The nanobody covered a largely hydrophobic patch of strands and loops on serine acetyltransferase from Bacillota, along with the target's C-terminal tail, where charged and aromatic side chains sit close together.

Target sequence: MKYDNKFKLFFKMLFRKHLIKKYNCSIGISAKVGNGLSTPHCFSIVIGKGVILGNNCTVFHNVTLGQNKDKYPIIGNNVIIYSGAKIIGNVRVGDNAIIGANAVVTKNVPKNAIVGGVPAKIIKYRGDKDGFY

Starting nanobody: QVKLEESGGGLVQAGRSLRLSCAASEHLDDFYKVGWFRQAPGKERESVAVIEVPLNRTSYADSVKGRFTISRDNAKKTLYLQMNSLKPEDTAVYYCAAESPAGGFKTSWGQGTQVTVSS

A model of the two together, with the target as the first chain:
């Protein structure tokens, strides 16, 4: 109870300039994060200082958006990054892409692609006919 | 891994209502999609109602729009289907389904619950 109230105040003081309200892990101060970020389980998230993350993204727990050789990921709008995913280095992730749980992304991801695995590969695209059509 | 268990099916007169429940073994926010499907005798399984979880976006089969409502209770890990104004053509086995991002985006299915609508 008291911890929760202190935590809220601390966040308000840190994020009062319209910066990321829902990030509570290790977020680089100069990372550029768009509006509407959702963090369903806000812990163990690392976002490197040079990361660009578009609007309306969803980032689950235990996700790392990290650099390789001073290059950082550029993530589009409406991207969903499931738990445990690692997106590292000079990687562009297109709009509406979905990054599966525990995927390791080291190459560009096309818009609307659903990727998974280590290394991440395209499984399908959003809008493709599947068991949920 | 994911276990889904439907309940609430049964025999009901046309025009009446039923509510189906699906208990999940995992938190619903961890899925990509959750939904209800049905299979009538001699027919293919068809989508009834689906939630795309991250967007909280619902969609319905044309045959049930305005009559059926999908909803969820995250605290109870339960997915619901409210079925109003039931018709004999709604008679089917109803399945709960979930698509997990952890299993290569594979779909898990419940065992199904029978709904029979008498005229």
């Amino acid at each position: 109870m008291k911890y929760d109230n202190k935590f809220k105040l601390f966040f308000k003081m840190l994020f009062r300039k319209h910066l990321i309200k829902k990030y509570n892990c290790s977020i680089g101060i100069s990372a550029k994060v768009g509006n509407g970020l959702s963090t369903p389980h806000c812990f163990s998230i690392v976002i490197g200082k040079g990361v660009i993350l578009g609007n309306n993204c969803t980032v689950f727990h235990n996700v790392t958006l990290g650099q390789n050789k001073d290059k950082y990921p550029i993530i589009g709008n409406n991207v969903i990054i499931y738990s445990g995913a690692k997106i590292i280095g000079n990687v562009r992730v297109g709009d509406n892409a979905i990054i599966g749980a525990n995927a390791v992304v080291t190459k560009n991801v096309p818009k609307n692609a659903i990727v998974g695995g280590v290394p991440a590969k395209i499984i399908k695209y959003r809008g493709d006919k599947d068991g949920f059509y | 891994q994911v276990k889904l268990e439907e309940s609430g099916g049964g025999l009901v007169q046309a025009g009446r209502s039923l509510r189906l429940s699906c208990a999940a073994s995992e938190h619903l926010d961890d899925f990509y999609k959750v939904g209800w499907f049905r299979q009538a005798p001699g027919k293919e399984r068809e989508s009834v109602a689906v939630i795309e979880v991250p967007l909280n976006r619902t969609s319905y089969a044309d045959s049930v729009k305005g009559r059926f409502t999908i909803s969820r209770d995250n605290a109870k890990k339960t997915l619901y289907l409210q079925m109003n104004s039931l018709k004999p053509e709604d008679t089917a086995v109803y399945y709960c389904a979930a698509e997990s991002p952890a299993g290569g985006f594979k779909t898990s299915w419940g065992q199904g619950t029978q709904v029979t609508v008498s005229s």

All structures and outcomes here came from computational predictions assessed at the interface, not from measurements. Numbering runs sequentially along each chain, without an antibody scheme.

At the start, the target's Phe132 lay among binder residues from the CDR loops and framework. The binder's Phe105 covered the target's Tyr82, Ile98, Gly100, Ile114 and Ile123, while its Glu52 and Glu99 formed salt bridges with target Arg126 and Lys124, respectively.

## Round 1: E99L, G104L

In CDR3, Glu99 paired with target Lys124 and touched Phe132, but lay near the like-charged Asp130. Gly104 grazed target Ile123.

The pair was computed to be favorable and became the running best. Leu99 rested against target Phe132 and Tyr133, while Leu104 remained peripheral. Added packing and less repulsion may have offset the lost salt bridge, though neither mutation was tested alone.

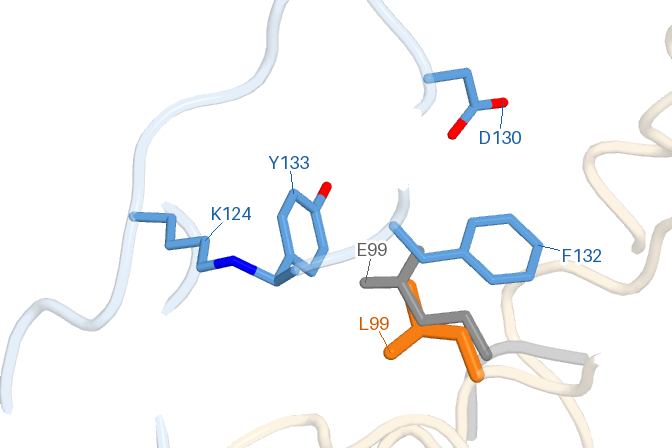
E99L, with the old side chain gray, the new one orange, and target Lys124, Asp130, Phe132 and Tyr133 blue. Dashes in these pictures mark polar contacts in a single prediction; some don't hold up in repeat predictions, and the text doesn't count them.

## Round 2: K33R, V50F, L104D

Lys33 in CDR1 and Val50 in CDR2 both touched target Asp130 and Phe132, the lysine forming a salt bridge. Leu104 brushed target Ile123.

These mutations were computed to be unfavorable. Arg33 kept the bridge but approached target Arg126, and Phe50 lacked the Asp130 contact. Repulsion between arginines, or Asp104's charge beside an isoleucine, may have contributed.

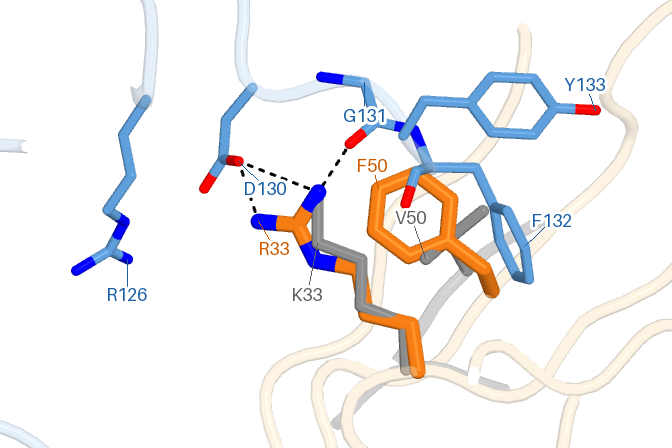
K33R and V50F beside target Arg126, Asp130 and Phe132.

## Round 3: G35L, P54Y, L104F

Pro54 in CDR2 rested on target Ile80, while Gly35 in CDR1 and Leu104 only skimmed target Phe132 and Ile123, respectively.

The computed result was strongly unfavorable. Tyr54 reached target Ser38, Pro40, Thr58 and Phe60, and Phe104 gained packing, but Lys33 lost its bridge to target Asp130. The extra bulk may have shifted the binder's seating.

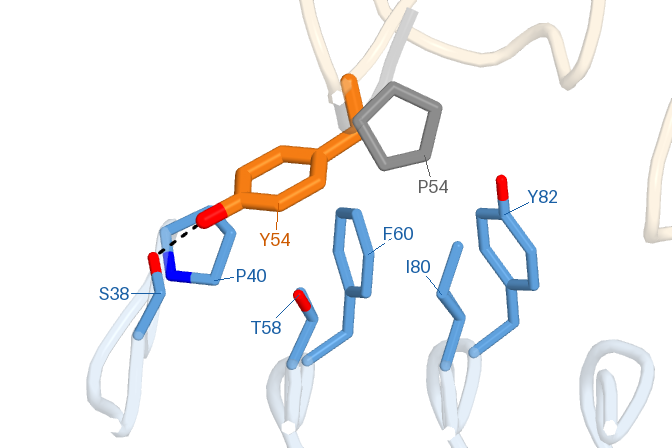
P54Y among target Ser38, Pro40, Thr58, Phe60 and Ile80.

## Round 4: V34W, A98T, G103M

The binder's Val34 (CDR1) and Ala98 (CDR3) scarcely reached target Phe132. Gly103 in CDR3 grazed target Ala101, Gly116, Gly117 and Ile123.

This set was computed to be unfavorable. None of the larger side chains gained a firm contact, and Leu99 left target Tyr133, suggesting that the loops had been disturbed.

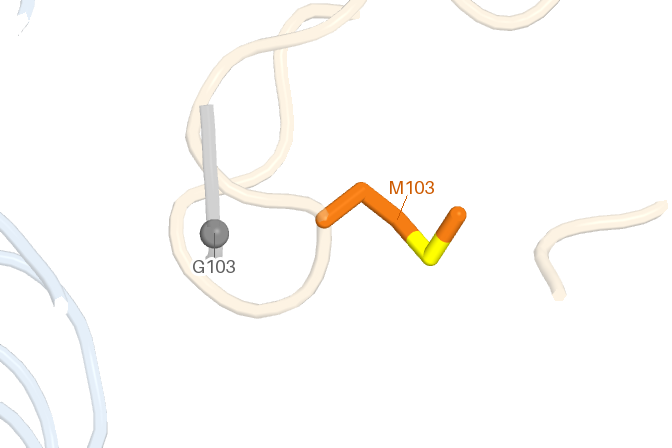
G103M, with the old binder laid onto the new pose and no target residue near enough to draw.

## Round 5: V50F, L99E

Val50 lay against target Asp130 and Phe132, and Leu99 against target Phe132 and Tyr133.

Together the mutations were computed to be unfavorable. Phe50 met both aromatic rings and Glu99 regained target Lys124, but the binder lost Asp30's hydrogen bond to target His41 and some packing by Lys33 and Thr107. Those losses may have outweighed the gains.

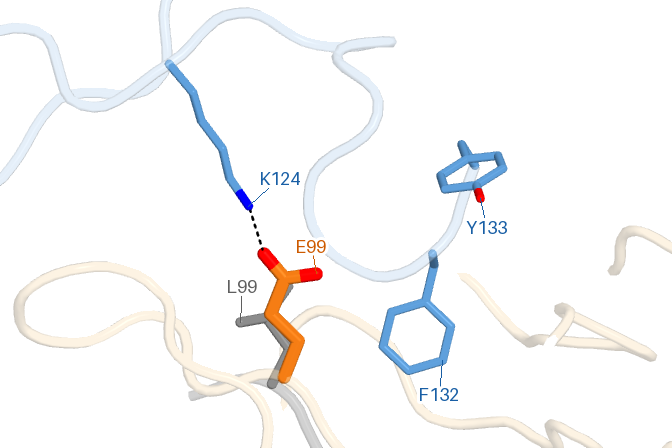
L99E near target Lys124, Phe132 and Tyr133.

## Round 6: D30E, Y32E, F105V

In CDR1, Asp30 hydrogen-bonded to target His41, and Tyr32 touched target Ile98 and Tyr133. Phe105 in CDR3 covered the target's cluster of Ile98, Ile114 and Ile123.

The combination was computed to be strongly unfavorable, and the binder could not be placed reliably. Removing aromatic rings from a hydrophobic surface was a plausible cause.

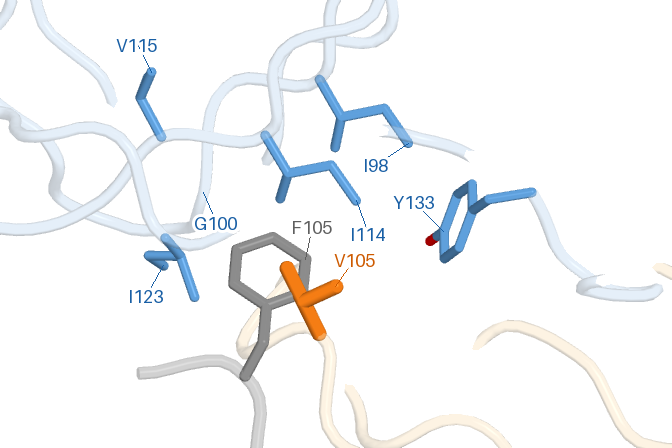
F105V with target Ile98, Gly100, Ile114 and Ile123.

## Round 7: P54K, L99I

Pro54 contacted target Ile80, and Leu99 the aromatic end of the target's tail.

The computed effect was unfavorable. Lys54 kept target Ile80 and added Thr58, but Ile99 missed target Tyr133, and Asp30's hydrogen bond disappeared. A long, charged side chain may have suited the Ile80 surface poorly.

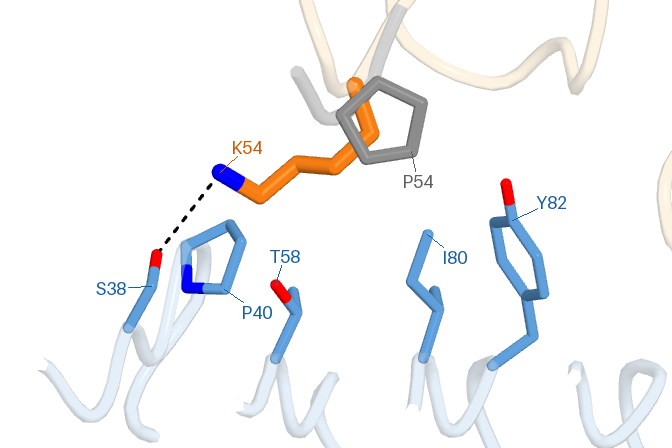
P54K near target Thr58, Ile80 and Tyr82.

## Round 8: S59E, P101L, G103L

The binder's Pro101, in CDR3, lay on target Tyr82 and shared a backbone hydrogen bond with target Ala101. Gly103 made only glancing contacts, and Ser59 in CDR2 no consistent ones.

This variant was computed to be highly unfavorable and gave no dependable pose. Replacing both proline and glycine may have altered the shape of CDR3.

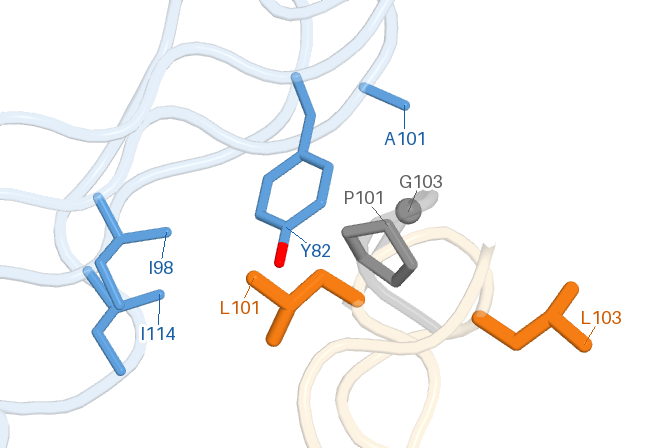
P101L and G103L with target Tyr82, Ile98, Ala101 and Ile114.

## Round 9: L55E, L99F, L104F

Leu55 in CDR2 grazed target Arg126, Leu104 grazed target Ile123, and Leu99 sat against target Phe132 and Tyr133.

The computed outcome was strongly unfavorable. Crowding at position 99 was possible, but the placement was too uncertain for contacts to explain the result.

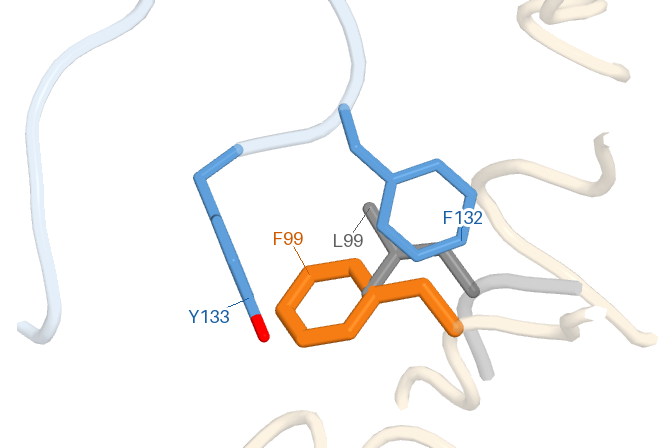
L99F beside target Phe132 and Tyr133.

## Round 10: L99K, P101K, F105W

These CDR3 positions all supplied packing: Leu99 on the target's tail, Pro101 on target Tyr82, and Phe105 on the isoleucine cluster.

Their replacement was computed to be highly unfavorable, leaving no trustworthy pose. The lysines may have spoiled nonpolar contacts, or tryptophan may have been too large.

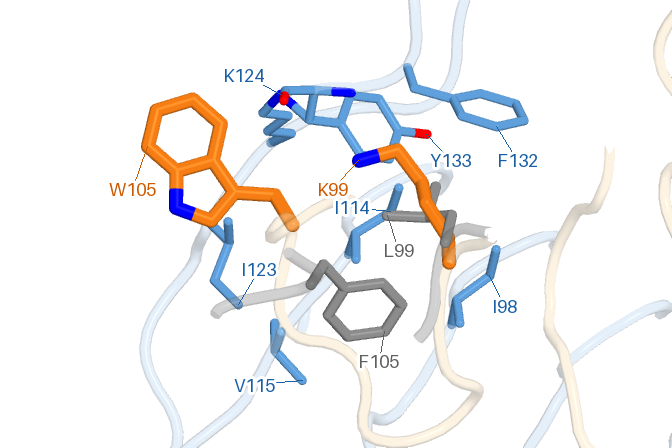
F105W and L99K laid onto the earlier design's pose, near target Ile98, Ile114, Ile123, Lys124 and Phe132.

## Round 11: D30S, F105L, T107V

Asp30 bonded to target His41, Phe105 spanned target Gly100 and the isoleucines, and Thr107 in CDR3 touched target Phe132.

The set was computed to be strongly unfavorable. Val107 kept its contact, but Ser30 had no steady partner, and Leu105 reached only target Ile114 and Ile123. Leucine probably could not replace the ring's broad face.

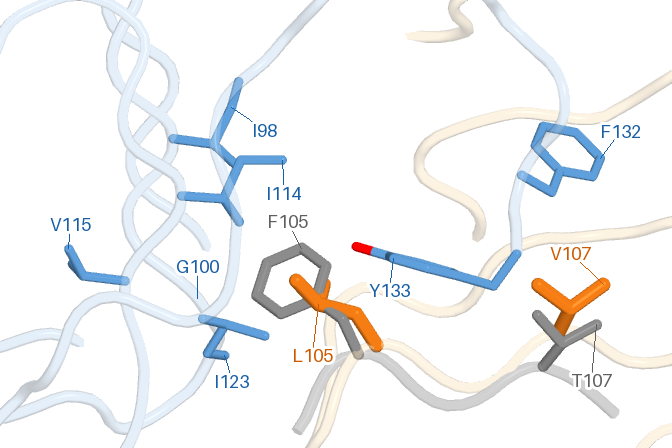
F105L and T107V with target Ile98, Ile114, Ile123 and Phe132.

## Round 12: V50F, P54A, L99E

In the running best, still that of round 1, Val50 and Leu99 lay against the target's tail and Pro54 against target Ile80.

This combination was computed to be favorable and was carried forward. Ala54 touched target Phe60 and Ile80, Leu55 also settled on Ile80, and Tyr32 gained target Ile114. Phe50 met target Phe132 and Tyr133, and Glu99 paired with target Lys124.

Only P54A separated this design from round 5, so alanine made the difference in that background. Removing proline's constraint without adding bulk may have let CDR2 seat better.

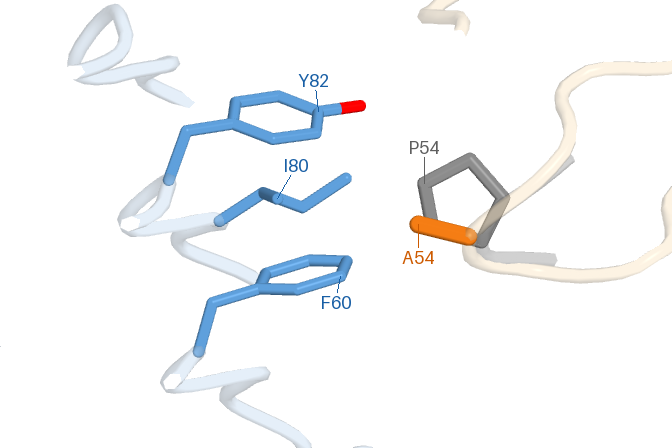
P54A beside target Phe60, Ile80 and Tyr82.

## Round 13: K33R, L55E, A102V

Lys33 now touched only target Phe132, Leu55 rested on target Ile80, and Ala102 in CDR3 skimmed target Ala101.

Computed to be favorable, this variant became the running best. Arg33 formed a salt bridge with target Asp130, despite nearby Lys124. Glu55 paired with target Arg126 while keeping Ile80, framework Ser47 hydrogen-bonded to the backbone of target Phe132, and Val102 stayed marginal.

Better charge pairing probably helped. K33R and L55E had each appeared in an unfavorable set, so their context likely mattered.

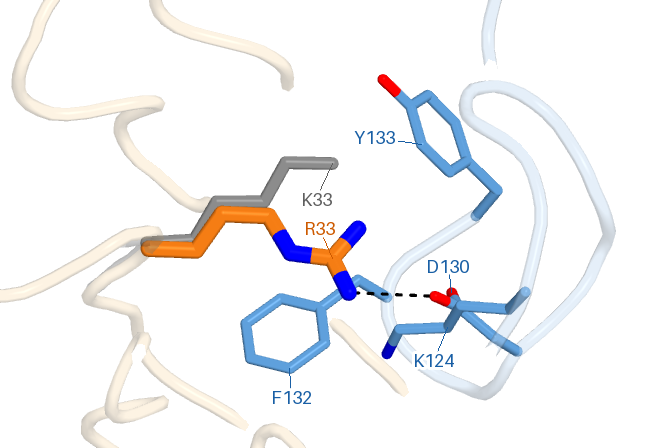
K33R with target Lys124, Asp130, Phe132 and Tyr133.

## Round 14: R33N, A54S, G103S

Arg33 engaged target Asp130 and Phe132, Ala54 sat on target Ile80, and Gly103 brushed target Gly116 and Ile123.

The computed effect was strongly unfavorable. Asn33 lost the salt bridge, Ser54 made only faint contact, and Ser103 had no steady partner. Glu52 also lost target Arg126, so weaker charge pairing and looser CDR2 packing were likely causes.

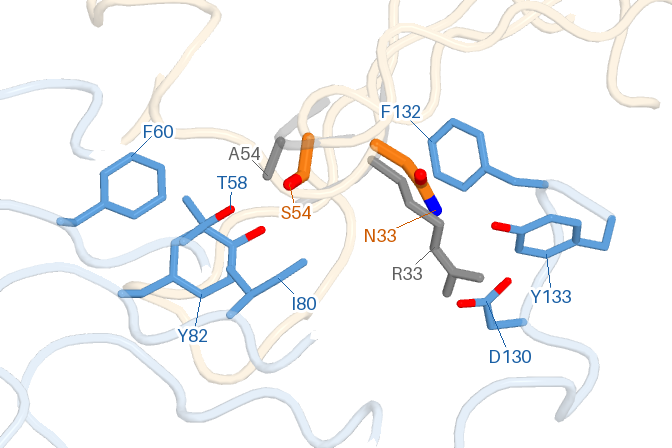
R33N and A54S with target Thr58, Ile80, Asp130 and Phe132.

## Round 15: R33Y, A54D

Arg33 again started out paired with target Asp130, and Ala54 against target Ile80.

These mutations were computed to be highly unfavorable, and no reliable pose emerged. Tyrosine could not supply the positive charge, and aspartate probably sat poorly against a nonpolar surface.

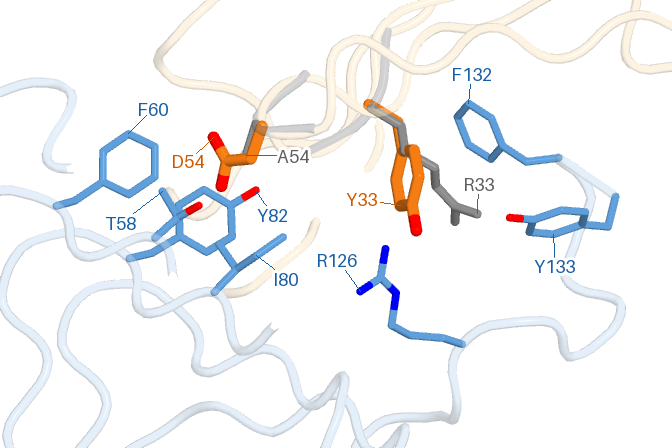
R33Y and A54D laid onto the earlier design's pose, near target Phe60, Ile80, Arg126 and Phe132.

## The overall best design

The round 13 design was the best overall, computed to be far more favorable than the start. It carried K33R, V50F, P54A, L55E, A102V and G104L, with position 99 back at glutamate.

Final nanobody: QVKLEESGGGLVQAGRSLRLSCAASEHLDDFYRVGWFRQAPGKERESVAFIEVAENRTSYADSVKGRFTISRDNAKKTLYLQMNSLKPEDTAVYYCAAESPVGLFKTSWGQGTQVTVSS

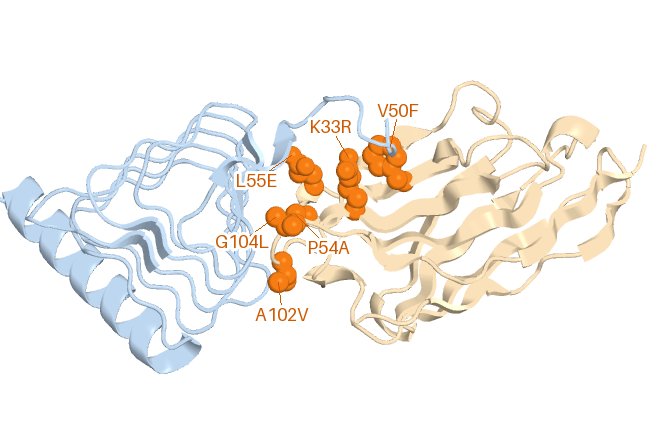
The final complex, with the target pale blue, the binder pale orange, and side chains that differ from the start as orange spheres.

## What the predictions favored

On the hydrophobic patch, the predictions favored keeping the binder's Phe105 and Tyr32 over the isoleucines and Pro101 against target Tyr82, with a small, nonpolar alanine at binder position 54 beside target Ile80.

At the tail, they favored surrounding target Phe132 with the binder's Phe37, Ser47 and Phe50, and matching the neighboring charges: Arg33 with target Asp130, Glu52 and Glu55 with target Arg126, and Glu99 with target Lys124. Leucine was also accommodated at position 99.

They disfavored combinations that replaced the binder's Phe105, Pro101 or Gly103, put a bulky or polar residue at 54, or removed the positive charge at 33. Those mutations always came with others, so their individual costs remained uncertain.